# Nanobody substitutions against a Sphingobium DUF1330 protein

The target was a DUF1330 domain-containing protein from an unclassified Sphingobium.

Target sequence: MTIYIVSAMDKHDERLYAEYEADAHATFAGHDDIEILAISDHVRAIEGEPPGQRMVLIRAADEAAFDRWYHSPAYQAAKAKRLAASHARFTVMLD

Starting nanobody (numbered sequentially, without an antibody scheme): EVQLVESGGGVVQPGGSLRLSCVASRIIVSERIMAWYRQTPGNQRDWLATIYRDGRLIYADSVKGRFTVSRDNAKNTVYLQMNSLRPEDTALYYCRDFFTSYWGQGTLVTVSS

Every structure and outcome below is a computed prediction, and none has been tested experimentally.

## 1. Position 56

Introduced into the starting binder, R to K at position 56 was a predicted improvement for binding. In CDR2, R56 had formed salt bridges with target E21 and D41 while lying near the like-charged R54. Lysine kept the E21 bridge, lost D41 and stayed near R54.

The gain may have come from CDR3, where R96, F98 and S101 picked up hydrogen bonds to the target backbone at F28, I36 and I34, respectively. This design became the current lead.

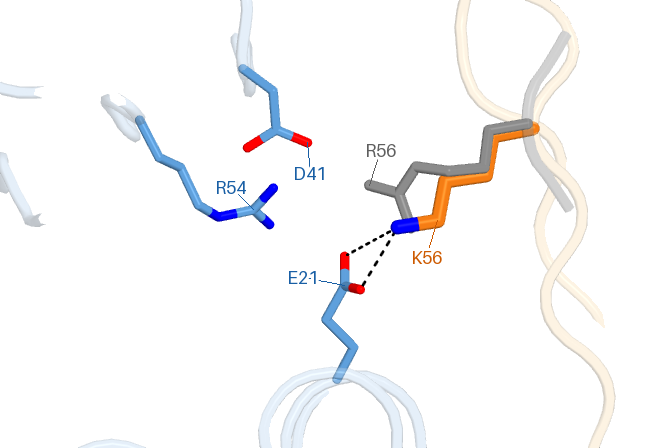
R to K at position 56 with target E21, D41 and R54, showing the old side chain in gray, the new one in orange and target residues in blue. The close-ups each come from a single predicted structure, whose polar contacts are dashed; the discussion ignores those that don't recur across predictions.

## 2. Positions 50, 98 and 100

With the current lead as the baseline, T to V at position 50, F to M at position 98 and T to S at position 100 raised predicted affinity greatly. In CDR2, valine gave up threonine's hydrogen bond to target H25 but still rested against it. In CDR3, M98 kept the packing and backbone pairing with target I36 but lost F28. S100 brushed target E35, whereas threonine had also brushed R59.

The backbone of binder S101 gained a hydrogen bond to E35, while the new R96 and S101 bonds from design 1 disappeared. Flexible methionine may have let the loop settle better, but no substitution could be credited alone. All three were carried forward.

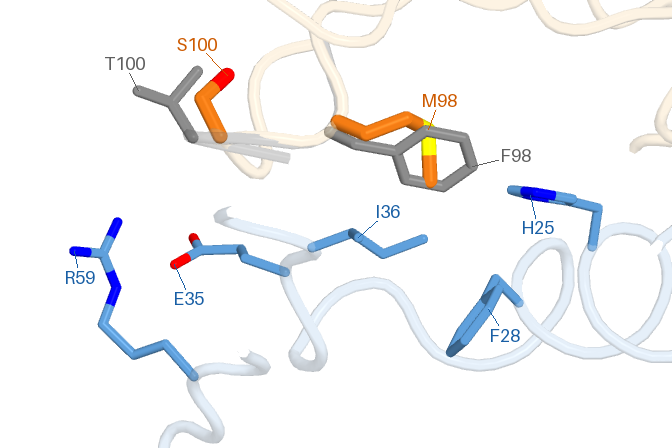
F to M at position 98 and T to S at position 100, with target H25, F28, E35, I36 and R59.

## 3. Positions 50, 58 and 98

As for V to T at position 50, I to L at position 58 and M to L at position 98, the binder ended up with far worse predicted binding. The model could no longer place it reliably. In the lead, V50 had touched target H25, I58 (also CDR2) had lain against E21 and A22, and M98 against I36. Threonine had worked at 50 earlier, so the differently shaped leucines were the likelier cause. The lead was unchanged.

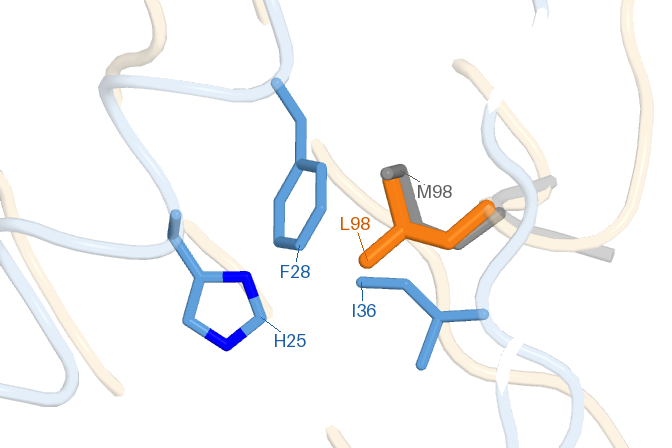
M to L at position 98, laid onto the earlier pose, with target H25, F28 and I36.

## 4. Position 59

Once Y to W at position 59 was in place, the binder was predicted to hold the target more loosely. Both rings at this CDR2 position only grazed target A22, so the contacts did not explain the loss. Y59 stayed.

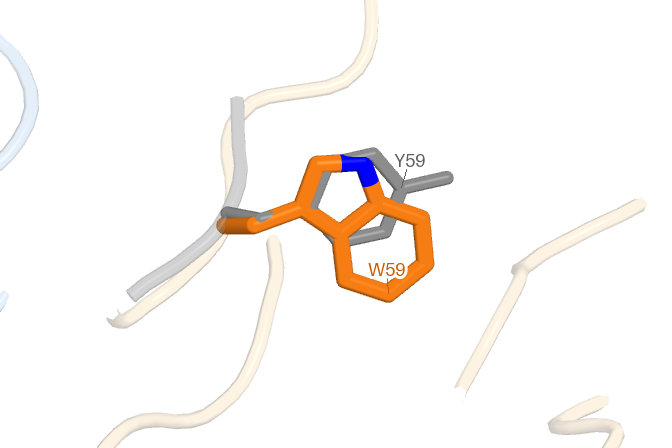
Y to W at position 59, with no target residue close enough to draw.

## 5. Positions 50, 58 and 101

Introduced together, V to T at position 50, I to G at position 58 and S to T at position 101 were a major setback for predicted binding. No dependable binding mode remained. Glycine removed the side chain that had covered target E21 and A22, and threonine added a methyl group where S101 had hydrogen-bonded to target E35 and the D32 backbone. Either could have hurt, as could the polar group returning beside target H25. None was kept.

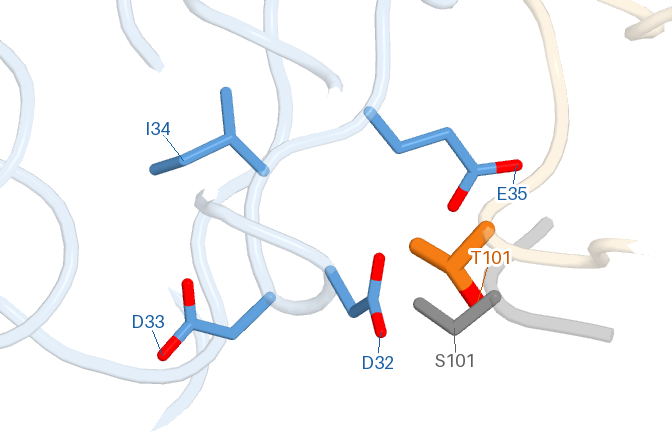
S to T at position 101, with target D32, D33, I34 and E35.

## 6. Positions 52, 56 and 58

Against the current lead, Y to Q at position 52, K to A at position 56 and I to M at position 58 sharply lowered predicted affinity. The binder's placement became uncertain. Y52 in CDR2 had hydrogen-bonded to target E21 and H25 and leaned on H25 and I39. K56 had paired with E21, albeit near target K11, and I58 had also touched E21. Disturbing so much around one helix was plausibly too costly, though the effects could not be separated. The lead stood.

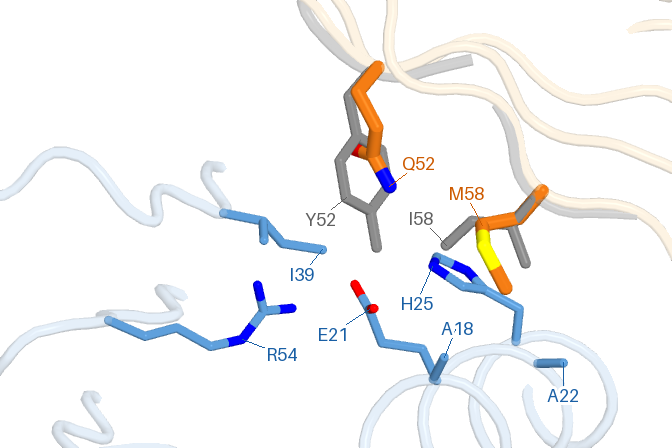
I to M at position 58 and Y to Q at position 52, laid onto the earlier pose, with target A18, E21, A22, H25, I39 and R54.

## 7. Position 99

As for F to L at position 99, the modelled binding ended up much worse. F99 in CDR3 had rested on target L37, with its backbone hydrogen-bonded to R59. The leucine variant found no convincing pose, which suggested that hydrophobicity alone was not enough here. It was dropped.

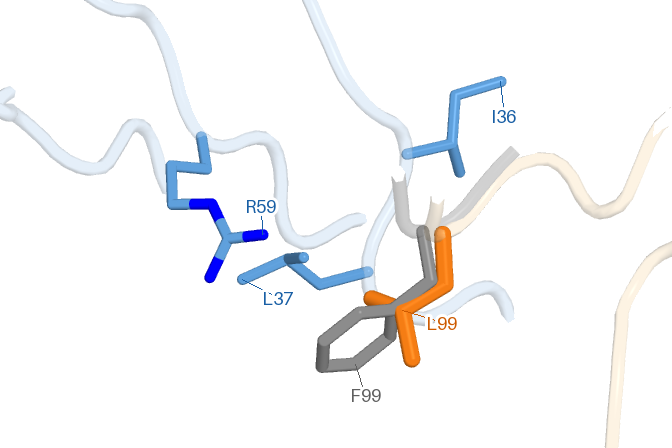
F to L at position 99, with target I36, L37 and R59.

## 8. Position 99

With F to H at position 99 in place, the binder was expected to bind more tightly. Histidine preserved both the L37 packing and the backbone bond to target R59. Elsewhere, binder I33 gained contact with target I36, Y52 settled against E21, and R96 regained its bond to the F28 backbone.

Phenylalanine and histidine share a flat ring that leucine lacks, so shape probably mattered, and the smaller, more polar ring may have suited the charged surroundings. This became the current lead.

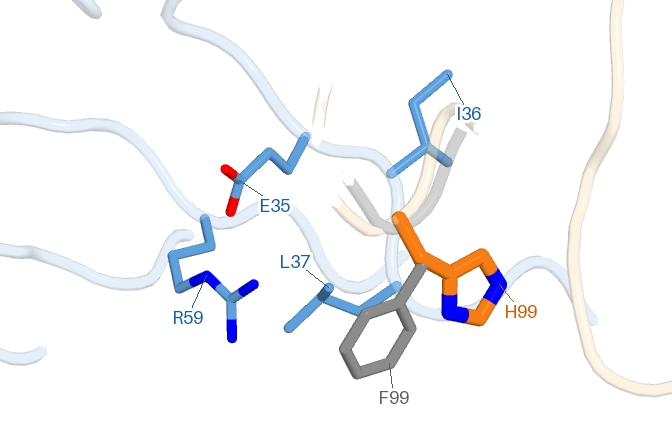
F to H at position 99, with target E35, I36, L37 and R59.

## 9. Position 96

Introduced into this binder, R to Y at position 96 was a severe predicted setback for binding. From the base of CDR3, arginine had hydrogen-bonded to the target backbone at F28, H31 and I34, where a helix gives way to a loop and strand. Tyrosine's lone hydroxyl presumably could not replace a guanidinium group that donates in several directions, and no trustworthy complex emerged. R96 stayed.

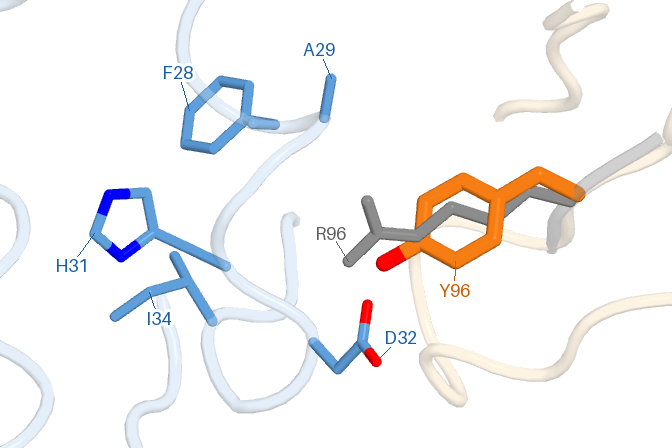
R to Y at position 96, laid onto the earlier pose, with target F28, A29, H31, D32 and I34.

## 10. Position 100

Relative to the current lead, S to V at position 100 kept predicted affinity near baseline. Valine, like serine, only skimmed target E35, consistent with a peripheral position that accepts small neutral residues. The binder's I33 lost contact with target I36, and R96 with F28, at no clear cost. Serine was retained.

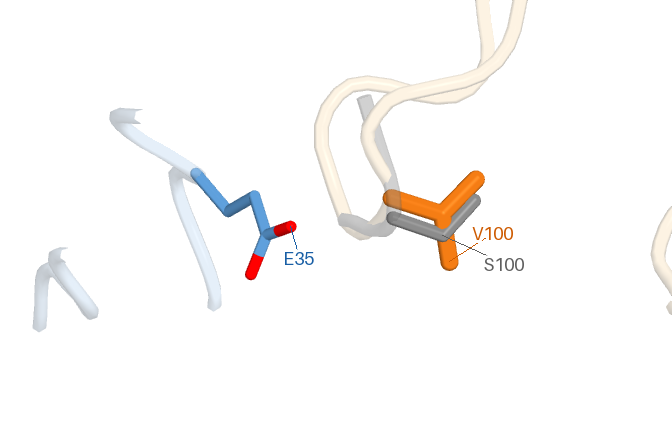
S to V at position 100, with target E35.

## 11. Positions 33, 52 and 101

As for I to L at position 33, Y to T at position 52 and S to N at position 101, predicted binding came out far worse. The model settled on no reliable arrangement. I33 in CDR1 had sat against target I36 and I39, Y52 had spanned E21, H25 and I39, and S101 had bonded to the D32 and I34 backbone. Losing tyrosine's reach was a plausible cause, but was not isolated here. The lead was unchanged.

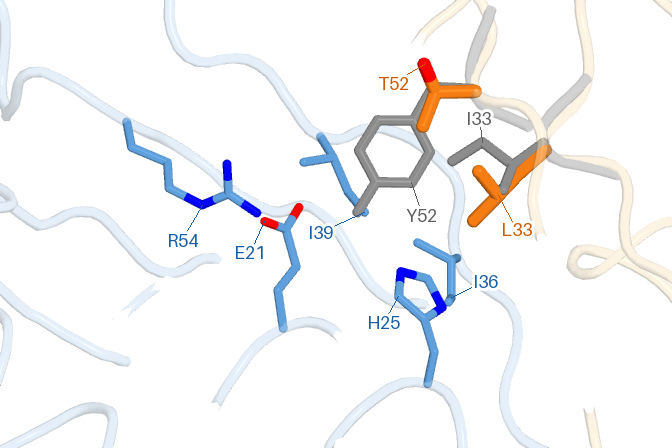
Y to T at position 52 and I to L at position 33, laid onto the earlier pose, with target E21, H25, I36, I39 and R54.

## 12. Position 96

Once it carried R to H at position 96, the binder was predicted to bind much more loosely. Histidine made no lasting target contact, probably being too short to reach the backbone that arginine had held. Binder I33 also lost its packing against target I36, and Y52 against E21 and H25, suggesting that R96 helped seat the whole interface. The substitution was discarded.

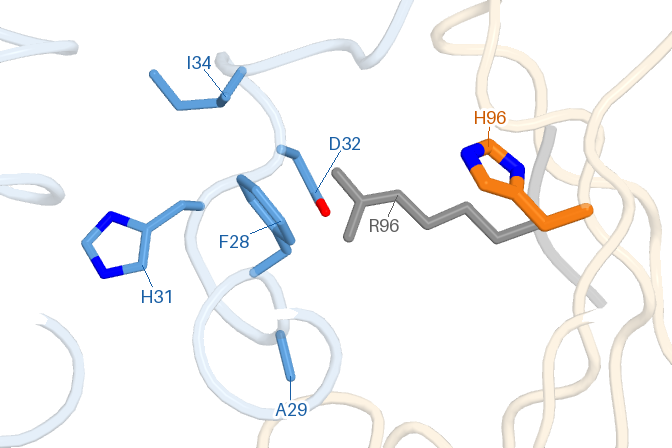
R to H at position 96, with target F28, A29, H31, D32 and I34.

## 13. Positions 58, 100 and 101

Made together, I to L at position 58, S to D at position 100 and S to N at position 101 were a large setback for modelled binding. No pose was well supported. Leucine changed the branching against target E21 and A22, aspartate put negative charge near E35, and asparagine enlarged a serine that had fitted against the target backbone. Any of these might have been responsible, and none was carried forward.

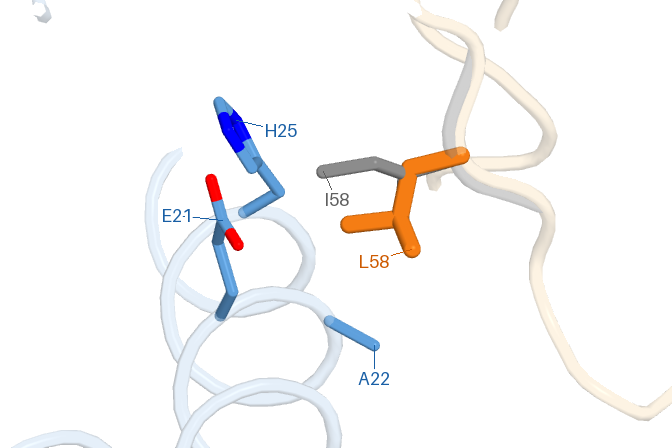
I to L at position 58, laid onto the earlier pose, with target E21, A22 and H25.

## 14. Position 96

Measured against the lead's prediction, R to N at position 96 lowered computed affinity steeply. Asparagine can donate hydrogen bonds, but it is short and neutral, and the binder lost any well-defined placement. Polarity alone apparently could not engage the target's F28, H31 and I34 backbone. Arginine remained.

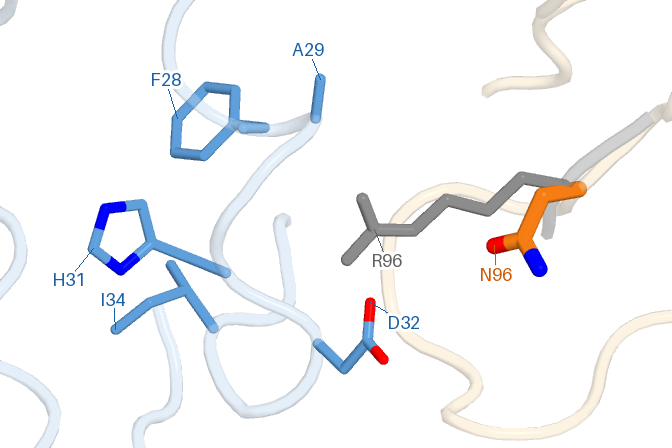
R to N at position 96, laid onto the earlier pose, with target F28, A29, H31, D32 and I34.

## 15. Position 52

As for Y to G at position 52, the binder ended up far weaker in the prediction. Glycine removed both the hydroxyl that had bonded to target E21 and H25 and the ring that had covered them and I39. The complex could not be modelled with confidence, pointing to Y52 as an anchor, although added loop flexibility may have contributed. Y52 stayed.

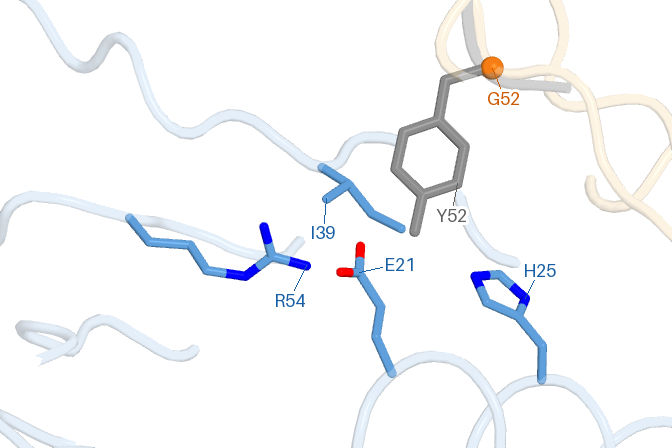
Y to G at position 52, laid onto the earlier pose, with target E21, H25, I39 and R54.

## 16. Position 96

With R to M at position 96 installed, the binder was expected to hold the target far more loosely. Methionine offered much of arginine's length but neither its charge nor its hydrogen-bond donors, and no credible pose resulted. Together with tyrosine, histidine and asparagine, this suggested that the target backbone here needed both reach and a guanidinium tip. The lead stood.

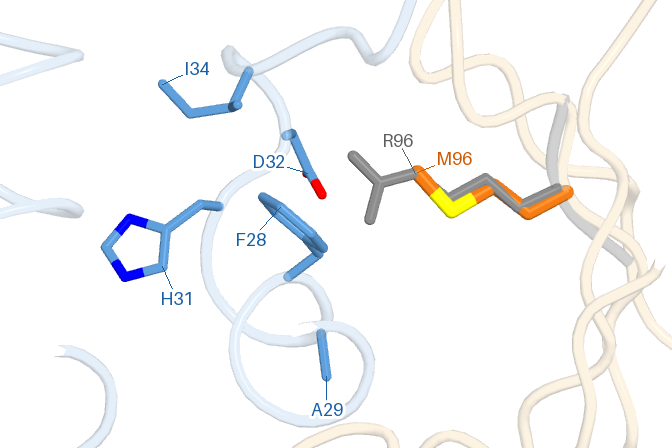
R to M at position 96, laid onto the earlier pose, with target F28, A29, H31, D32 and I34.

## 17. Position 58

Introduced alone, I to T at position 58 was a heavy blow to predicted binding. Threonine kept the beta branch but was smaller and polar, and the binder no longer docked convincingly. The patch formed by target E21 and A22 probably needed isoleucine's nonpolar bulk. Leucine, methionine and glycine had also fared badly here, though only in combinations. I58 was kept.

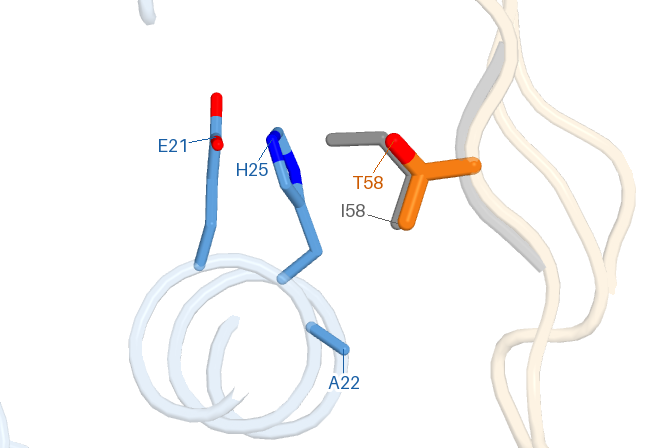
I to T at position 58, laid onto the earlier pose, with target E21, A22 and H25.

## 18. Position 33

With the current lead as the baseline, I to V at position 33 lowered predicted affinity. One carbon shorter, valine lost target I39 and only grazed I36, presumably leaving this hydrophobic strand surface underfilled. Binder Y52 also lost its packing against target E21, and R96 its bond to F28. Isoleucine stayed.

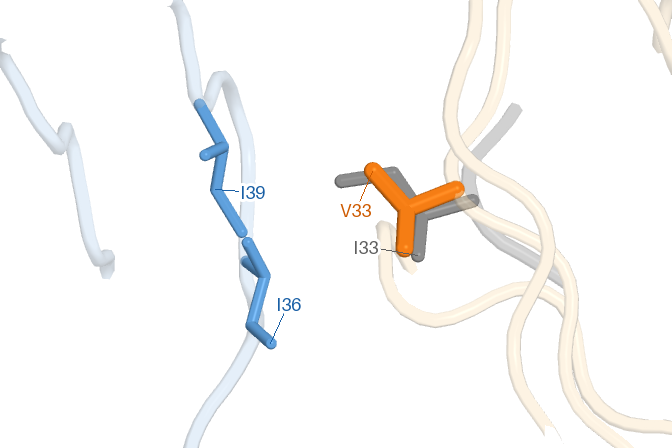
I to V at position 33, with target I36 and I39.

## 19. Position 100

As for S to E at position 100, computed binding ended up much worse. Glutamate made only glancing contact with target E35 and R59, and binder R96 lost its bond to the I34 backbone. Since neutral valine had been tolerated, repulsion from E35 was a reasonable inference, and it would also fit the aspartate in design 13. The lead was unchanged.

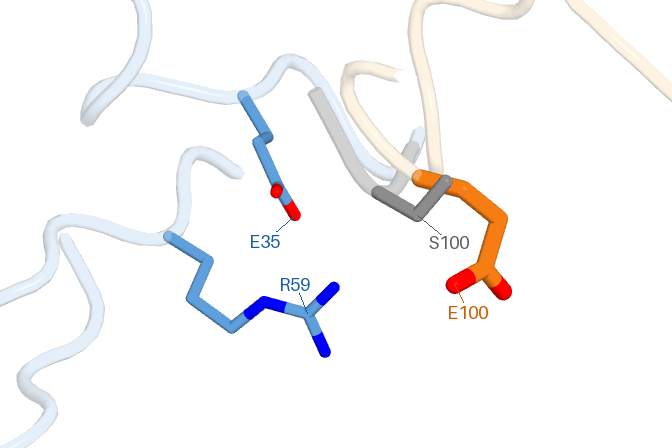
S to E at position 100, with target E35 and R59.

## The best design and what the target wants

Design 8 was the best overall, with a confidently modelled interface and far better predicted binding than the start. It carried T to V at position 50, R to K at position 56, F to M at position 98, F to H at position 99 and T to S at position 100.

Final sequence: EVQLVESGGGVVQPGGSLRLSCVASRIIVSERIMAWYRQTPGNQRDWLAVIYRDGKLIYADSVKGRFTVSRDNAKNTVYLQMNSLRPEDTALYYCRDMHSSYWGQGTLVTVSS

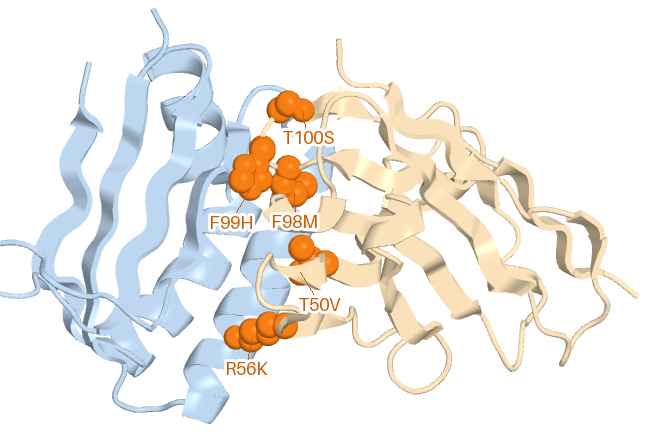
The final complex, with the target in pale blue, the binder in pale orange and side chains that differ from the start as orange spheres.

Along the target helix, the predictions favored binder Y52 for its ring and hydroxyl at E21 and H25, nonpolar I58 against E21 and A22, and lysine at 56 to pair with E21. V50 against H25 belonged to the best design but was never tested alone. Framework Y37, W47 and W103 contacted the helix and following loop and were never varied.

At the target's loop and strand, they favored R96 for bonding to the backbone, I33 to cover I36 and I39, and a flat ring at 99, preferably histidine, against L37. M98, which met F28 and I36, and S101, which bonded to the D32 and I34 backbone, completed this side, although neither was varied in isolation. Position 100 did best small and neutral.

The predictions argued against replacing R96, stripping the ring from 52 or 99, shrinking the isoleucines at 33 and 58, putting tryptophan at 59, or placing an acidic residue at 100 beside target E35.